# Nanobody design against a rhodanese domain-containing protein

The target is a bacterial rhodanese domain-containing protein.

Target sequence: MATIISKDELKNEILDITLIDVRNSNEYKHSHIQGAENIPMDELQVEAQKRYNPEKKLVIYGEDDKMGQKAANKLEEEGFKHITLYKDGFQDWIDSHYPTKKVDLGNKLRE

Starting nanobody, numbered sequentially along its chain: QVQLQESGGGLVQAGGSLRLSCAVSGITFSTVAMYWYRQAPGKQRELVAIISSKGRTDYADSAKGRFTISRDNTKNTVYLQMDNLKPEDTAVYYCNALWSGTEYWGQGTQVTVSS

A model of the two together, with the target as the first chain:
């Protein structure tokens, strides 16, 4: 069962955790919590274990509590042992005016 | 009570350097992440740099390679070393912390970079 982290705890632990945004790629690129990596919900079963061993502590969030809880359940079913959920998700973060980042597609396209 | 006080701003020519300080009192400084923001006239406040309580850092793209955030937990102070300054760095710079459910901001320090 996933533990819960508040937005205030997350802001103070920023950069010291592995933070995963499970929203789709376009939403992540447009705006995401500072420090987050993206593994969209429909890619969780394939990509999560490629990137992280099951003992890794992961903090996850979605757009809202329903999406976040669904992602947490999927990761726990895959054997991840230390899932922490930012339950209220990205909407709560932006409503609080907490720091976000975007992917600069101009620079990425020139790779 | 909680206080964040920025200092070290001023007028500098392009290519120059400034070091900003933010002295913090009234919180357990060693346990919080510290943030630097800036706001240029007519623009929204934007993040510049973060330093976590464990010393990990990240930067806005506009600051990478030129600015360095650091902290001294014995002095309860966070710093922003700004090198190779450009006119577009002209802004009021603010430090920011979240303590006990409340977000705190300093009053800001003006940085002006002339060409």
């Amino acid at each position: 069962m996933a533990t819960i982290i508040s937005k205030d705890e997350l802001k103070n632990e920023i950069l010291d955790i592995t933070l995963i945004d499970v929203r789709n790629s376009n939403e992540y690129k447009h705006s995401h919590i500072q420090g987050a990596e993206n593994i969209p919900m429909d890619e969780l079963q394939v990509e999560a274990q490629k990137r992280y061993n099951p003992e890794k502590k992961l903090v996850i969030y979605g757009e809202d509590d329903k999406m976040g809880q669904k992602a947490a359940n999927k990761l726990e079913e895959e054997g991840f042992k230390h899932i922490t959920l930012y339950k209220d998700g990205f909407q709560d973060w932006i409503d609080s005016h907490y720091p976000t980042k975007k992917v600069d597609l101009g620079n990425k396209l020139r790779e | 009570q909680v206080q964040l006080q920025e200092s070290g701003g001023g007028l500098v020519q392009a290519g120059g350097s400034l070091r900003l300080s933010c002295a913090v009192s009234g919180i357990t400084f060693s346990t919080v992440a510290m943030y630097w923001y800036r706001q240029a006239p007519g623009k929204q406040r934007e993040l510049v740099a973060i330093i976590s309580s464990k010393g990990r850092t990240d930067y806005a793209d506009s600051a990478k390679g030129r600015f360095t955030i650091s902290r001294d937990n014995t002095k309860n102070t966070v710093y922003l070393q700004m090198d190779n300054l450009k006119p577009e760095d002209t802004a009021v710079y603010y430090c920011n912390a979240l303590w006990s459910g409340t977000e705190y901001w300093g009053q800001g320090t003006q940085v002006t970079v002339s060409s």

All structures and binding outcomes here are computed predictions, not experimental measurements.

## Around the target's Lys11 and Asn12

Problem 1. Identify the impact on binding strength of mutating the binder's tyrosine 35 to phenylalanine and leucine 98 to serine.

Solution. Predicted binding strength increases, and this design becomes the running best. In CDR1, Phe35 gives up a hydrogen bond to the backbone of target Lys11, keeps packing against Lys11 and Pro99, and adds Ile14. In CDR3, Ser98 trades packing against target Asp8 and Lys11 for a hydrogen bond to Lys11, retaining its backbone bond to Asn12. Binder Glu103 also gains packing and a hydrogen bond with target Tyr98. A small polar residue may suit these charged surroundings, but neither mutation is tested alone.

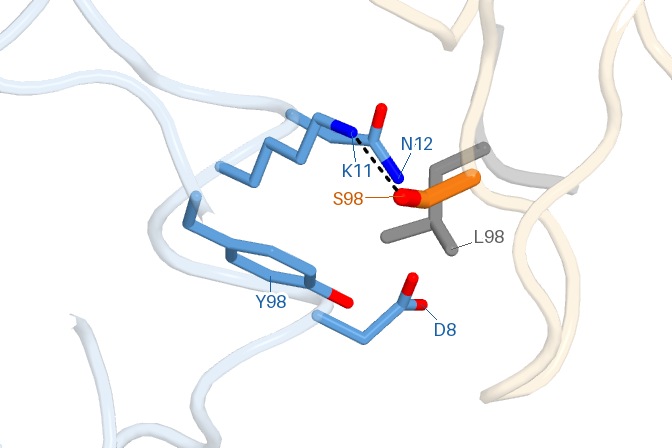
Leucine 98 to serine beside target Asp8, Lys11, Asn12 and Tyr98, with the old side chain gray, the new one orange and target residues blue. Each close-up shows one of several predicted models, with close polar atoms joined by dashes; a bond that most other predictions lack is treated as absent in the text.

Problem 2. Could aspartate 58 to leucine with serine 98 to histidine give the binder a tighter hold?

Solution. No, the predicted hold is far looser. In CDR2, Leu58 packs against target Leu15 and Gln34 but cannot keep aspartate's hydrogen bond to Gln34 or salt bridge to Lys101, which binder Asp61 now pairs with. His98 bonds to target Asp8 and Tyr98 instead of Lys11 and Asn12, and binder Glu103 loses its bond to Tyr98. The new contacts apparently fail to replace the old.

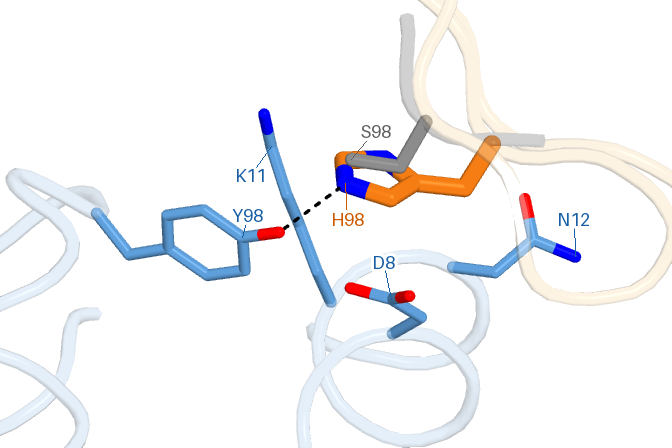
Serine 98 to histidine, with target Asp8, Lys11, Asn12 and Tyr98.

Problem 3. For valine 32 to asparagine with lysine 54 to aspartate, indicate the direction of any change in binding.

Solution. Downward: predicted binding deteriorates. In CDR1, Asn32 hydrogen-bonds to target Asn12, where valine packed. In CDR2, Lys54 lay against target Asp16, and Asp54 puts a like charge there. Binder Ser52 loses its bond to Asp16, and binder Asp58 its salt bridge. Repulsion is a plausible cause, though the mutations are not separated.

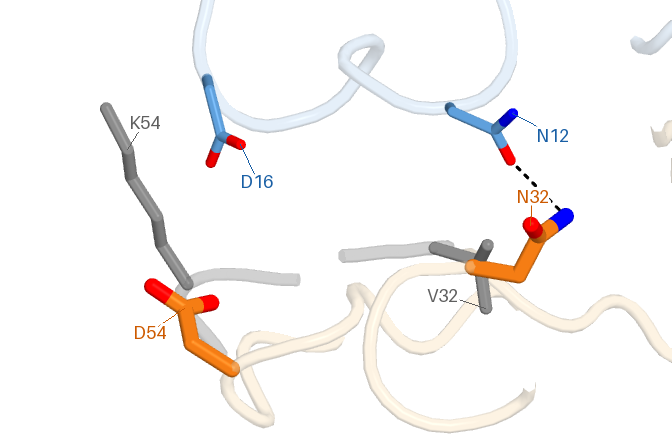
Valine 32 to asparagine and lysine 54 to aspartate, with target Asn12 and Asp16.

Problem 4. Do phenylalanine 35 to leucine and glycine 101 to histidine make the association less stable?

Solution. Yes, the modelled association becomes less stable. Leu35 still meets target Lys11 and Pro99 but no longer reaches Ile14, and binder Ile50 loses its packing on Leu15 and Gln34. His101 in CDR3, like the glycine, only skims the target near Asp8. Leucine may fill the space less well than a flat ring.

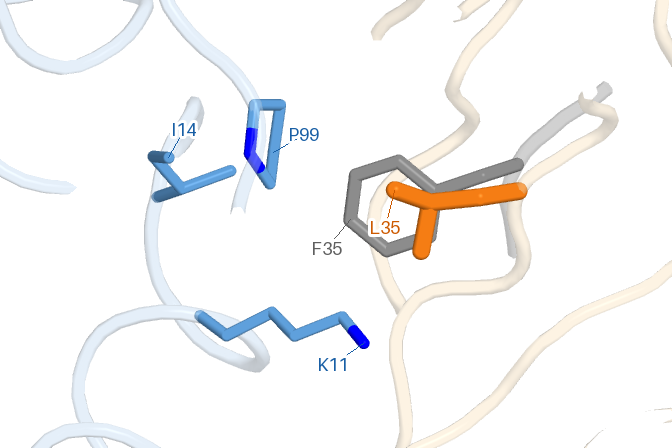
Phenylalanine 35 to leucine, with target Lys11, Ile14 and Pro99.

Problem 5. I need a binder at least as good as the running best. Does combining phenylalanine 35 to leucine, serine 98 to glycine and serine 100 to lysine clear that bar?

Solution. No, it is predicted to fall far short. Of phenylalanine's target partners, Leu35 keeps only Pro99. Gly98 loses the hydrogen bonds to target Lys11 and Asn12. Lys100, replacing a CDR3 serine with no lasting contact, merely brushes target Asp8. Weakening the grip on Lys11 from both loops probably matters.

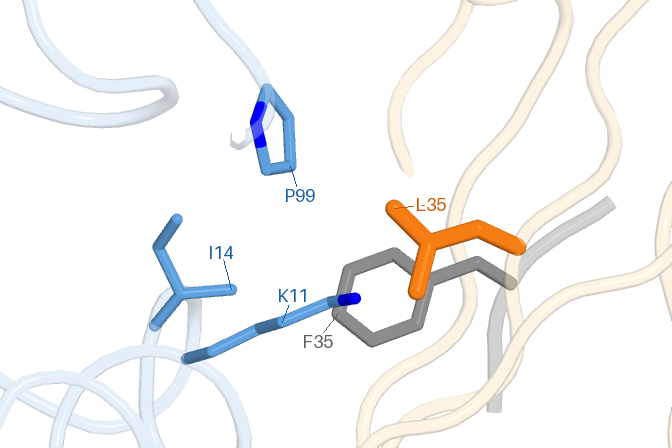
Phenylalanine 35 to leucine in this triple mutant, with target Lys11, Ile14 and Pro99.

Problem 6. Identify the impact of valine 32 to isoleucine on binding strength.

Solution. Predicted binding strength is essentially unaffected, so the running best keeps valine. Both branched, nonpolar side chains pack against target Asn12. A backbone hydrogen bond appears between binder Gly101 and target Asp8, without evident benefit.

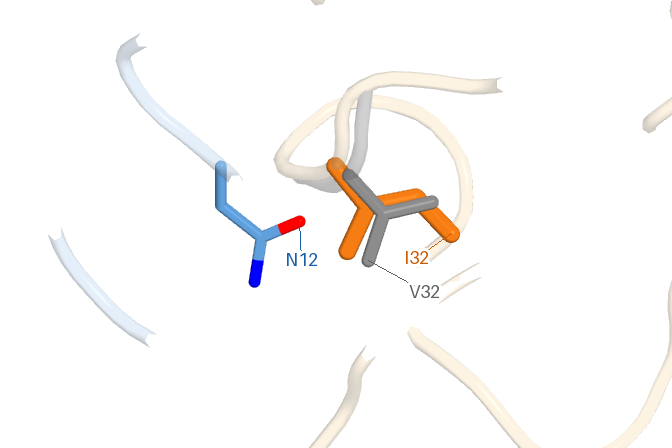
Valine 32 to isoleucine, with target Asn12.

Problem 7. Could serine 98 to glycine alone tighten the binder's hold?

Solution. No, the predicted hold is looser. Serine's hydrogen bonds to target Lys11 and Asn12 give way to glancing contact, and binder Glu103 loses its bond to target Tyr98. Glycine has no hydroxyl and is more flexible, so serine may both supply a bond and steady the loop.

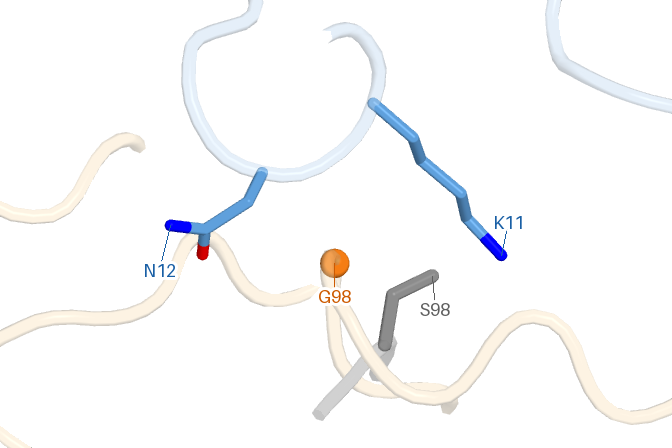
Serine 98 to glycine, with target Lys11 and Asn12 and the old binder laid onto the new pose.

## CDR2, its neighbours and the target's Leu15 and Asp16

Problem 8. In which direction does binding move with arginine 56 to glutamate, aspartate 58 to threonine and serine 98 to tyrosine?

Solution. Sharply downward in the prediction. The design has no reliable placement on the target, so its new contacts are unknown. Arg56 in CDR2 packed against target Leu15 and formed a salt bridge with Asp16, which glutamate would be expected to repel. Threonine lacks the charge that paired with target Lys101, and tyrosine is much bulkier than serine. Any of these could contribute.

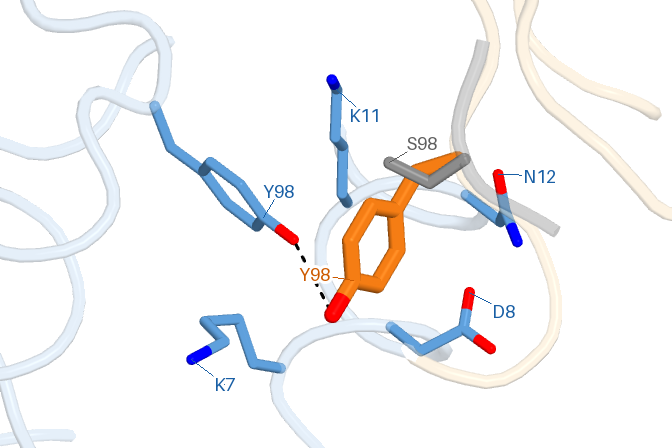
Serine 98 to tyrosine, with target Lys7, Asp8, Lys11, Asn12 and Tyr98.

Problem 9. Do phenylalanine 35 to serine, serine 53 to proline and serine 100 to glycine destabilize the association?

Solution. Yes, the computed association is far less stable. Ser35 makes no lasting contact where the ring met target Lys11, Ile14 and Pro99. Pro53 in CDR2 packs against target Asn12, which serine only grazed, but binder Ala33 loses its packing there. Gly100 hardly reaches target Asp8. The space vacated at position 35 is a likely contributor.

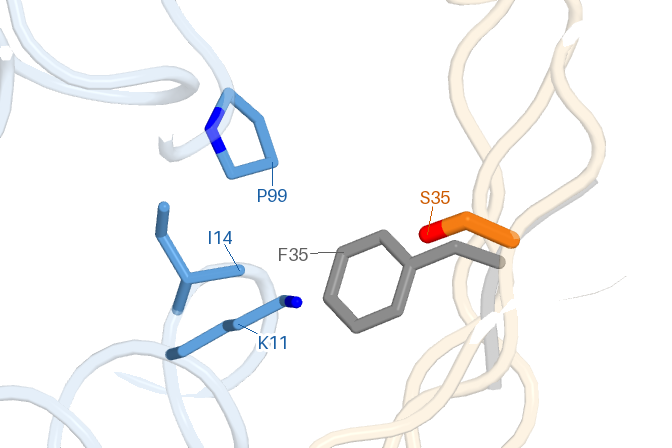
Phenylalanine 35 to serine, with target Lys11, Ile14 and Pro99.

Problem 10. Does a design with alanine 33 to proline, serine 52 to alanine and arginine 56 to phenylalanine at least match the running best?

Solution. No, predicted binding falls far short, and no dependable pose emerges. Ala33 in CDR1 made a backbone hydrogen bond to target Asn12, which proline, lacking an amide hydrogen, may disrupt. Ala52 and Phe56 cannot supply the hydrogen bond and salt bridge that held target Asp16. Their separate costs are unknown.

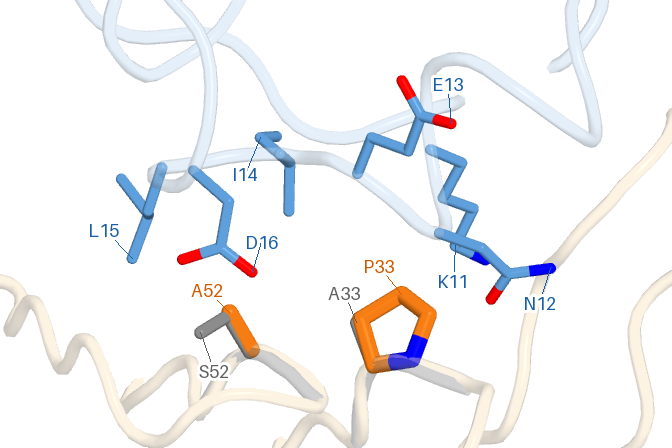
Alanine 33 to proline and serine 52 to alanine, laid onto the earlier design's pose, with target residues Lys11 through Asp16.

Problem 11. Identify the impact on binding strength of isoleucine 50 to leucine, arginine 56 to glycine and glycine 101 to aspartate.

Solution. Predicted binding strength decreases. In CDR2, Leu50 keeps isoleucine's packing against target Leu15 and Gln34 but loses Ile14. Gly56 forfeits the salt bridge to target Asp16 and scarcely meets Leu15. Asp101 gains a backbone bond to target Asp8 but brings a like charge close to it. Both charge changes look unfavorable beside these acidic residues.

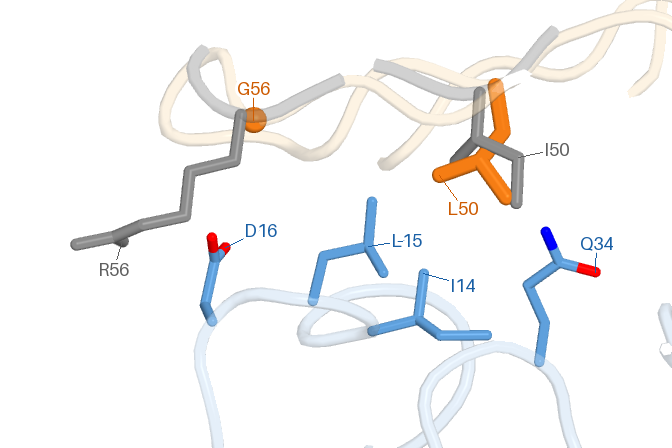
Isoleucine 50 to leucine and arginine 56 to glycine, with target Ile14, Leu15, Asp16 and Gln34.

Problem 12. Could isoleucine 50 to leucine alone give a tighter hold?

Solution. Yes, the predicted hold is tighter, and this design becomes the running best. Leu50 again packs against target Leu15 and Gln34 without Ile14, and binder Gly101 gains a backbone bond to target Asp8. That bond also appears in Problem 6, so the contacts do not readily explain the gain; leucine's branching may simply fit better. The previous loss now points to the mutations at 56 and 101.

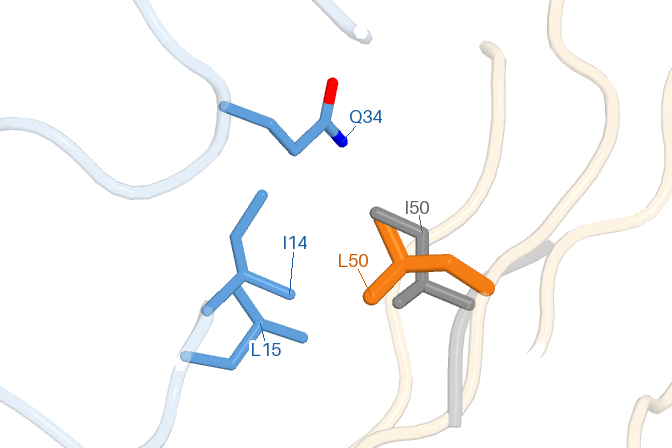
Isoleucine 50 to leucine, with target Ile14, Leu15 and Gln34.

## The face spanning the target's Lys11, Gln34 and Pro99

Problem 13. For valine 32 to isoleucine, phenylalanine 35 to tyrosine and serine 100 to glutamate, indicate the direction of any change in binding.

Solution. No directional change is predicted, and the running best stands. Ile32 packs against target Asn12 as valine does. Tyr35 exchanges contact with target Ile14 for a hydrogen bond to the Lys11 backbone, and binder framework residue Leu47 gains packing on target Pro99. Glu100, like serine, only grazes target Asp8.

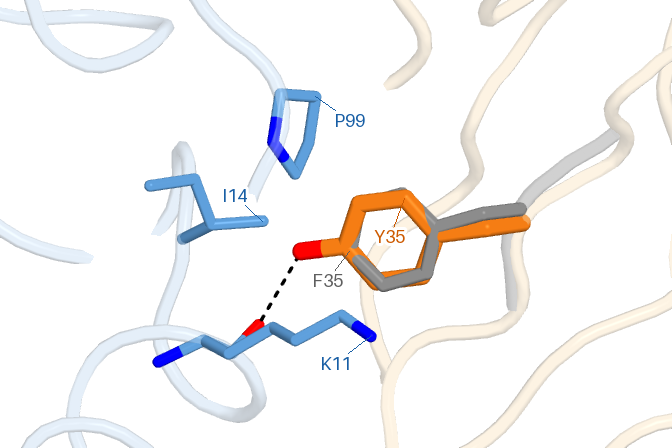
Phenylalanine 35 to tyrosine, with target Lys11, Ile14 and Pro99.

Problem 14. Does serine 98 to glutamate make the association less stable?

Solution. Yes, it is predicted to be far less stable, with no trustworthy pose. Glutamate might seem a good partner for target Lys11, but it is longer than the serine that bonded there, and target Asp8 and binder Glu103 are nearby. Crowding and repulsion are both plausible.

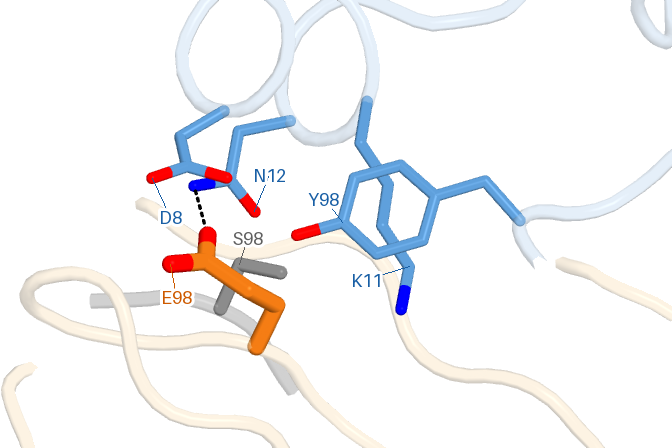
Serine 98 to glutamate, with target Asp8, Lys11, Asn12 and Tyr98.

Problem 15. Do valine 32 to isoleucine, leucine 50 to isoleucine and serine 98 to leucine give a binder as good as the running best?

Solution. No, it falls short in the prediction. Ile32 still packs against target Asn12, and Ile50 regains Ile14. Leu98 packs against target Asp8 and Lys11 instead of hydrogen-bonding to Lys11. Binder Glu103 loses contact with target Tyr98, and binder Gly101 loses its bond to Asp8. Undoing the beneficial mutation at 50 probably contributes, and leucine at 98 may too.

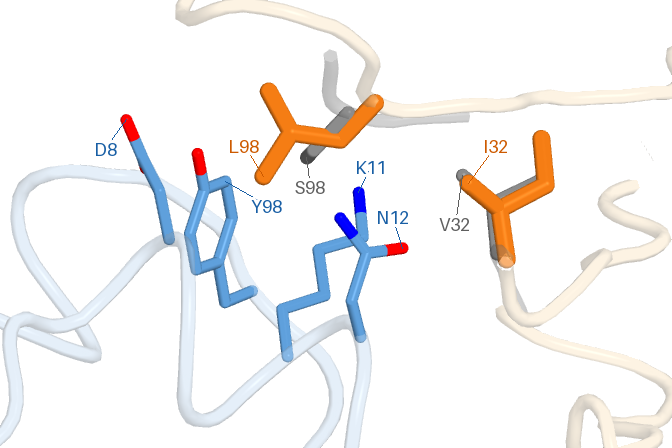
Serine 98 to leucine and valine 32 to isoleucine, with target Asp8, Lys11, Asn12 and Tyr98.

Problem 16. Identify the impact of glutamate 103 to lysine on binding strength.

Solution. Predicted binding strength decreases greatly, and the binder's placement becomes uncertain. Glu103 in CDR3 forms a salt bridge with target Lys11 and both packs and hydrogen-bonds with target Tyr98. Reversing its charge presumably turns attraction to Lys11 into repulsion.

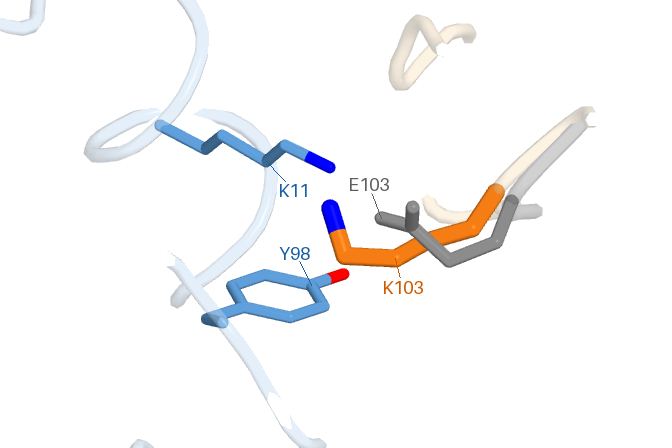
Glutamate 103 to lysine, laid onto the earlier design's pose, with target Lys11 and Tyr98.

Problem 17. Could leucine 50 to phenylalanine tighten the hold?

Solution. No, the predicted hold is far looser, and no convincing pose is found. Leucine packs against target Leu15 and Gln34. Phenylalanine is also nonpolar, so the likely trouble is a ring too large or rigid for that space.

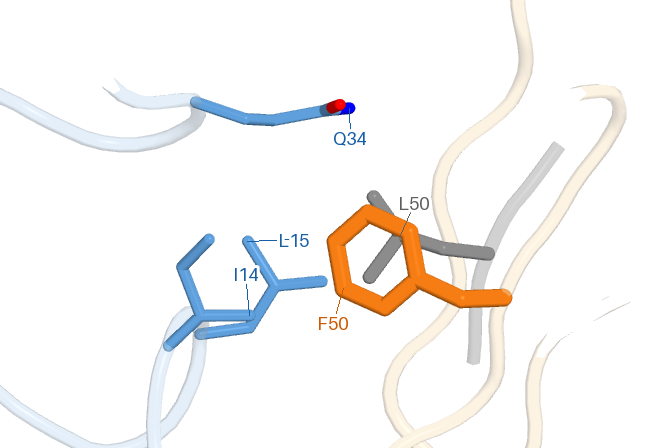
Leucine 50 to phenylalanine, with target Ile14, Leu15 and Gln34.

Problem 18. In which direction does binding move with valine 32 to isoleucine, phenylalanine 35 to tyrosine and serine 53 to alanine?

Solution. Upward: predicted binding improves, and the design is carried forward. Ile32 keeps the packing on target Asn12, Tyr35 again trades Ile14 for the Lys11 backbone bond, and binder Leu47 meets target Pro99. Binder Asp58 loses its bond to target Gln34 but gains packing on Lys101. Ala53, like serine, only skirts target Asn12 and Asp16. Comparison with Problem 13 suggests that having Ala53 or avoiding Glu100 matters, but their contacts do not explain why.

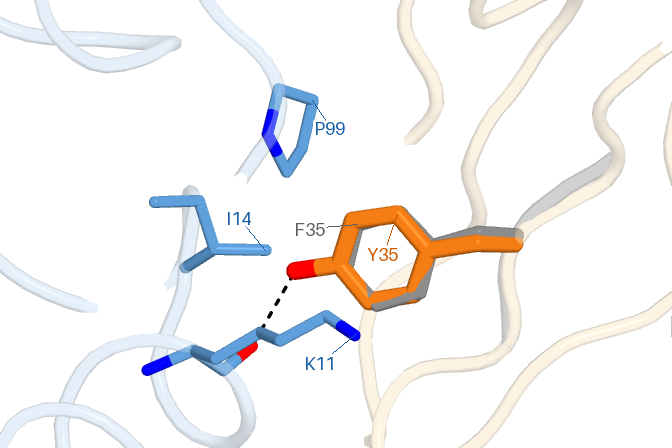
Phenylalanine 35 to tyrosine in this design, with target Lys11, Ile14 and Pro99.

## The whole interface

The design from Problem 18 is the overall best, with a confidently modelled interface and far better predicted binding than the start. It carries valine 32 to isoleucine, isoleucine 50 to leucine, serine 53 to alanine and leucine 98 to serine, with tyrosine restored at 35.

Final nanobody: QVQLQESGGGLVQAGGSLRLSCAVSGITFSTIAMYWYRQAPGKQRELVALISAKGRTDYADSAKGRFTISRDNTKNTVYLQMDNLKPEDTAVYYCNASWSGTEYWGQGTQVTVSS

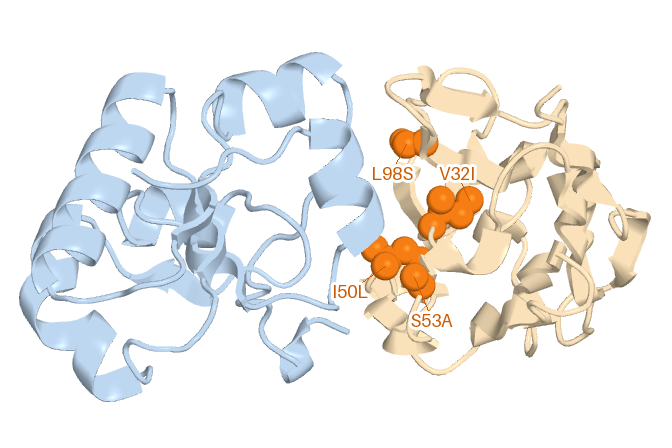
The final complex, with the target pale blue, the binder pale orange and side chains that differ from the start as orange spheres.

The predictions favor surrounding target Lys11 with an aromatic ring at binder position 35, a small hydroxyl at 98, the hydrogen-bonding Asn96 and an acidic residue at 103. Against target Asn12, they favor keeping Ala33, with valine or isoleucine at 32. Target Leu15 and Gln34 are best met by leucine at 50. The best designs also keep Ser52, Lys54 and Arg56 around target Asp16, and Asp58 opposite target Lys101, though those positions are only changed in combinations.

The clearest things to avoid, by these predictions, are lysine at 103, phenylalanine at 50, and glutamate or glycine at 98. Designs that lose the ring at 35, put a bulky residue at 98 or bring negative charge near target Asp8 or Asp16 also tend to fare worse, with less certainty about which mutation is responsible.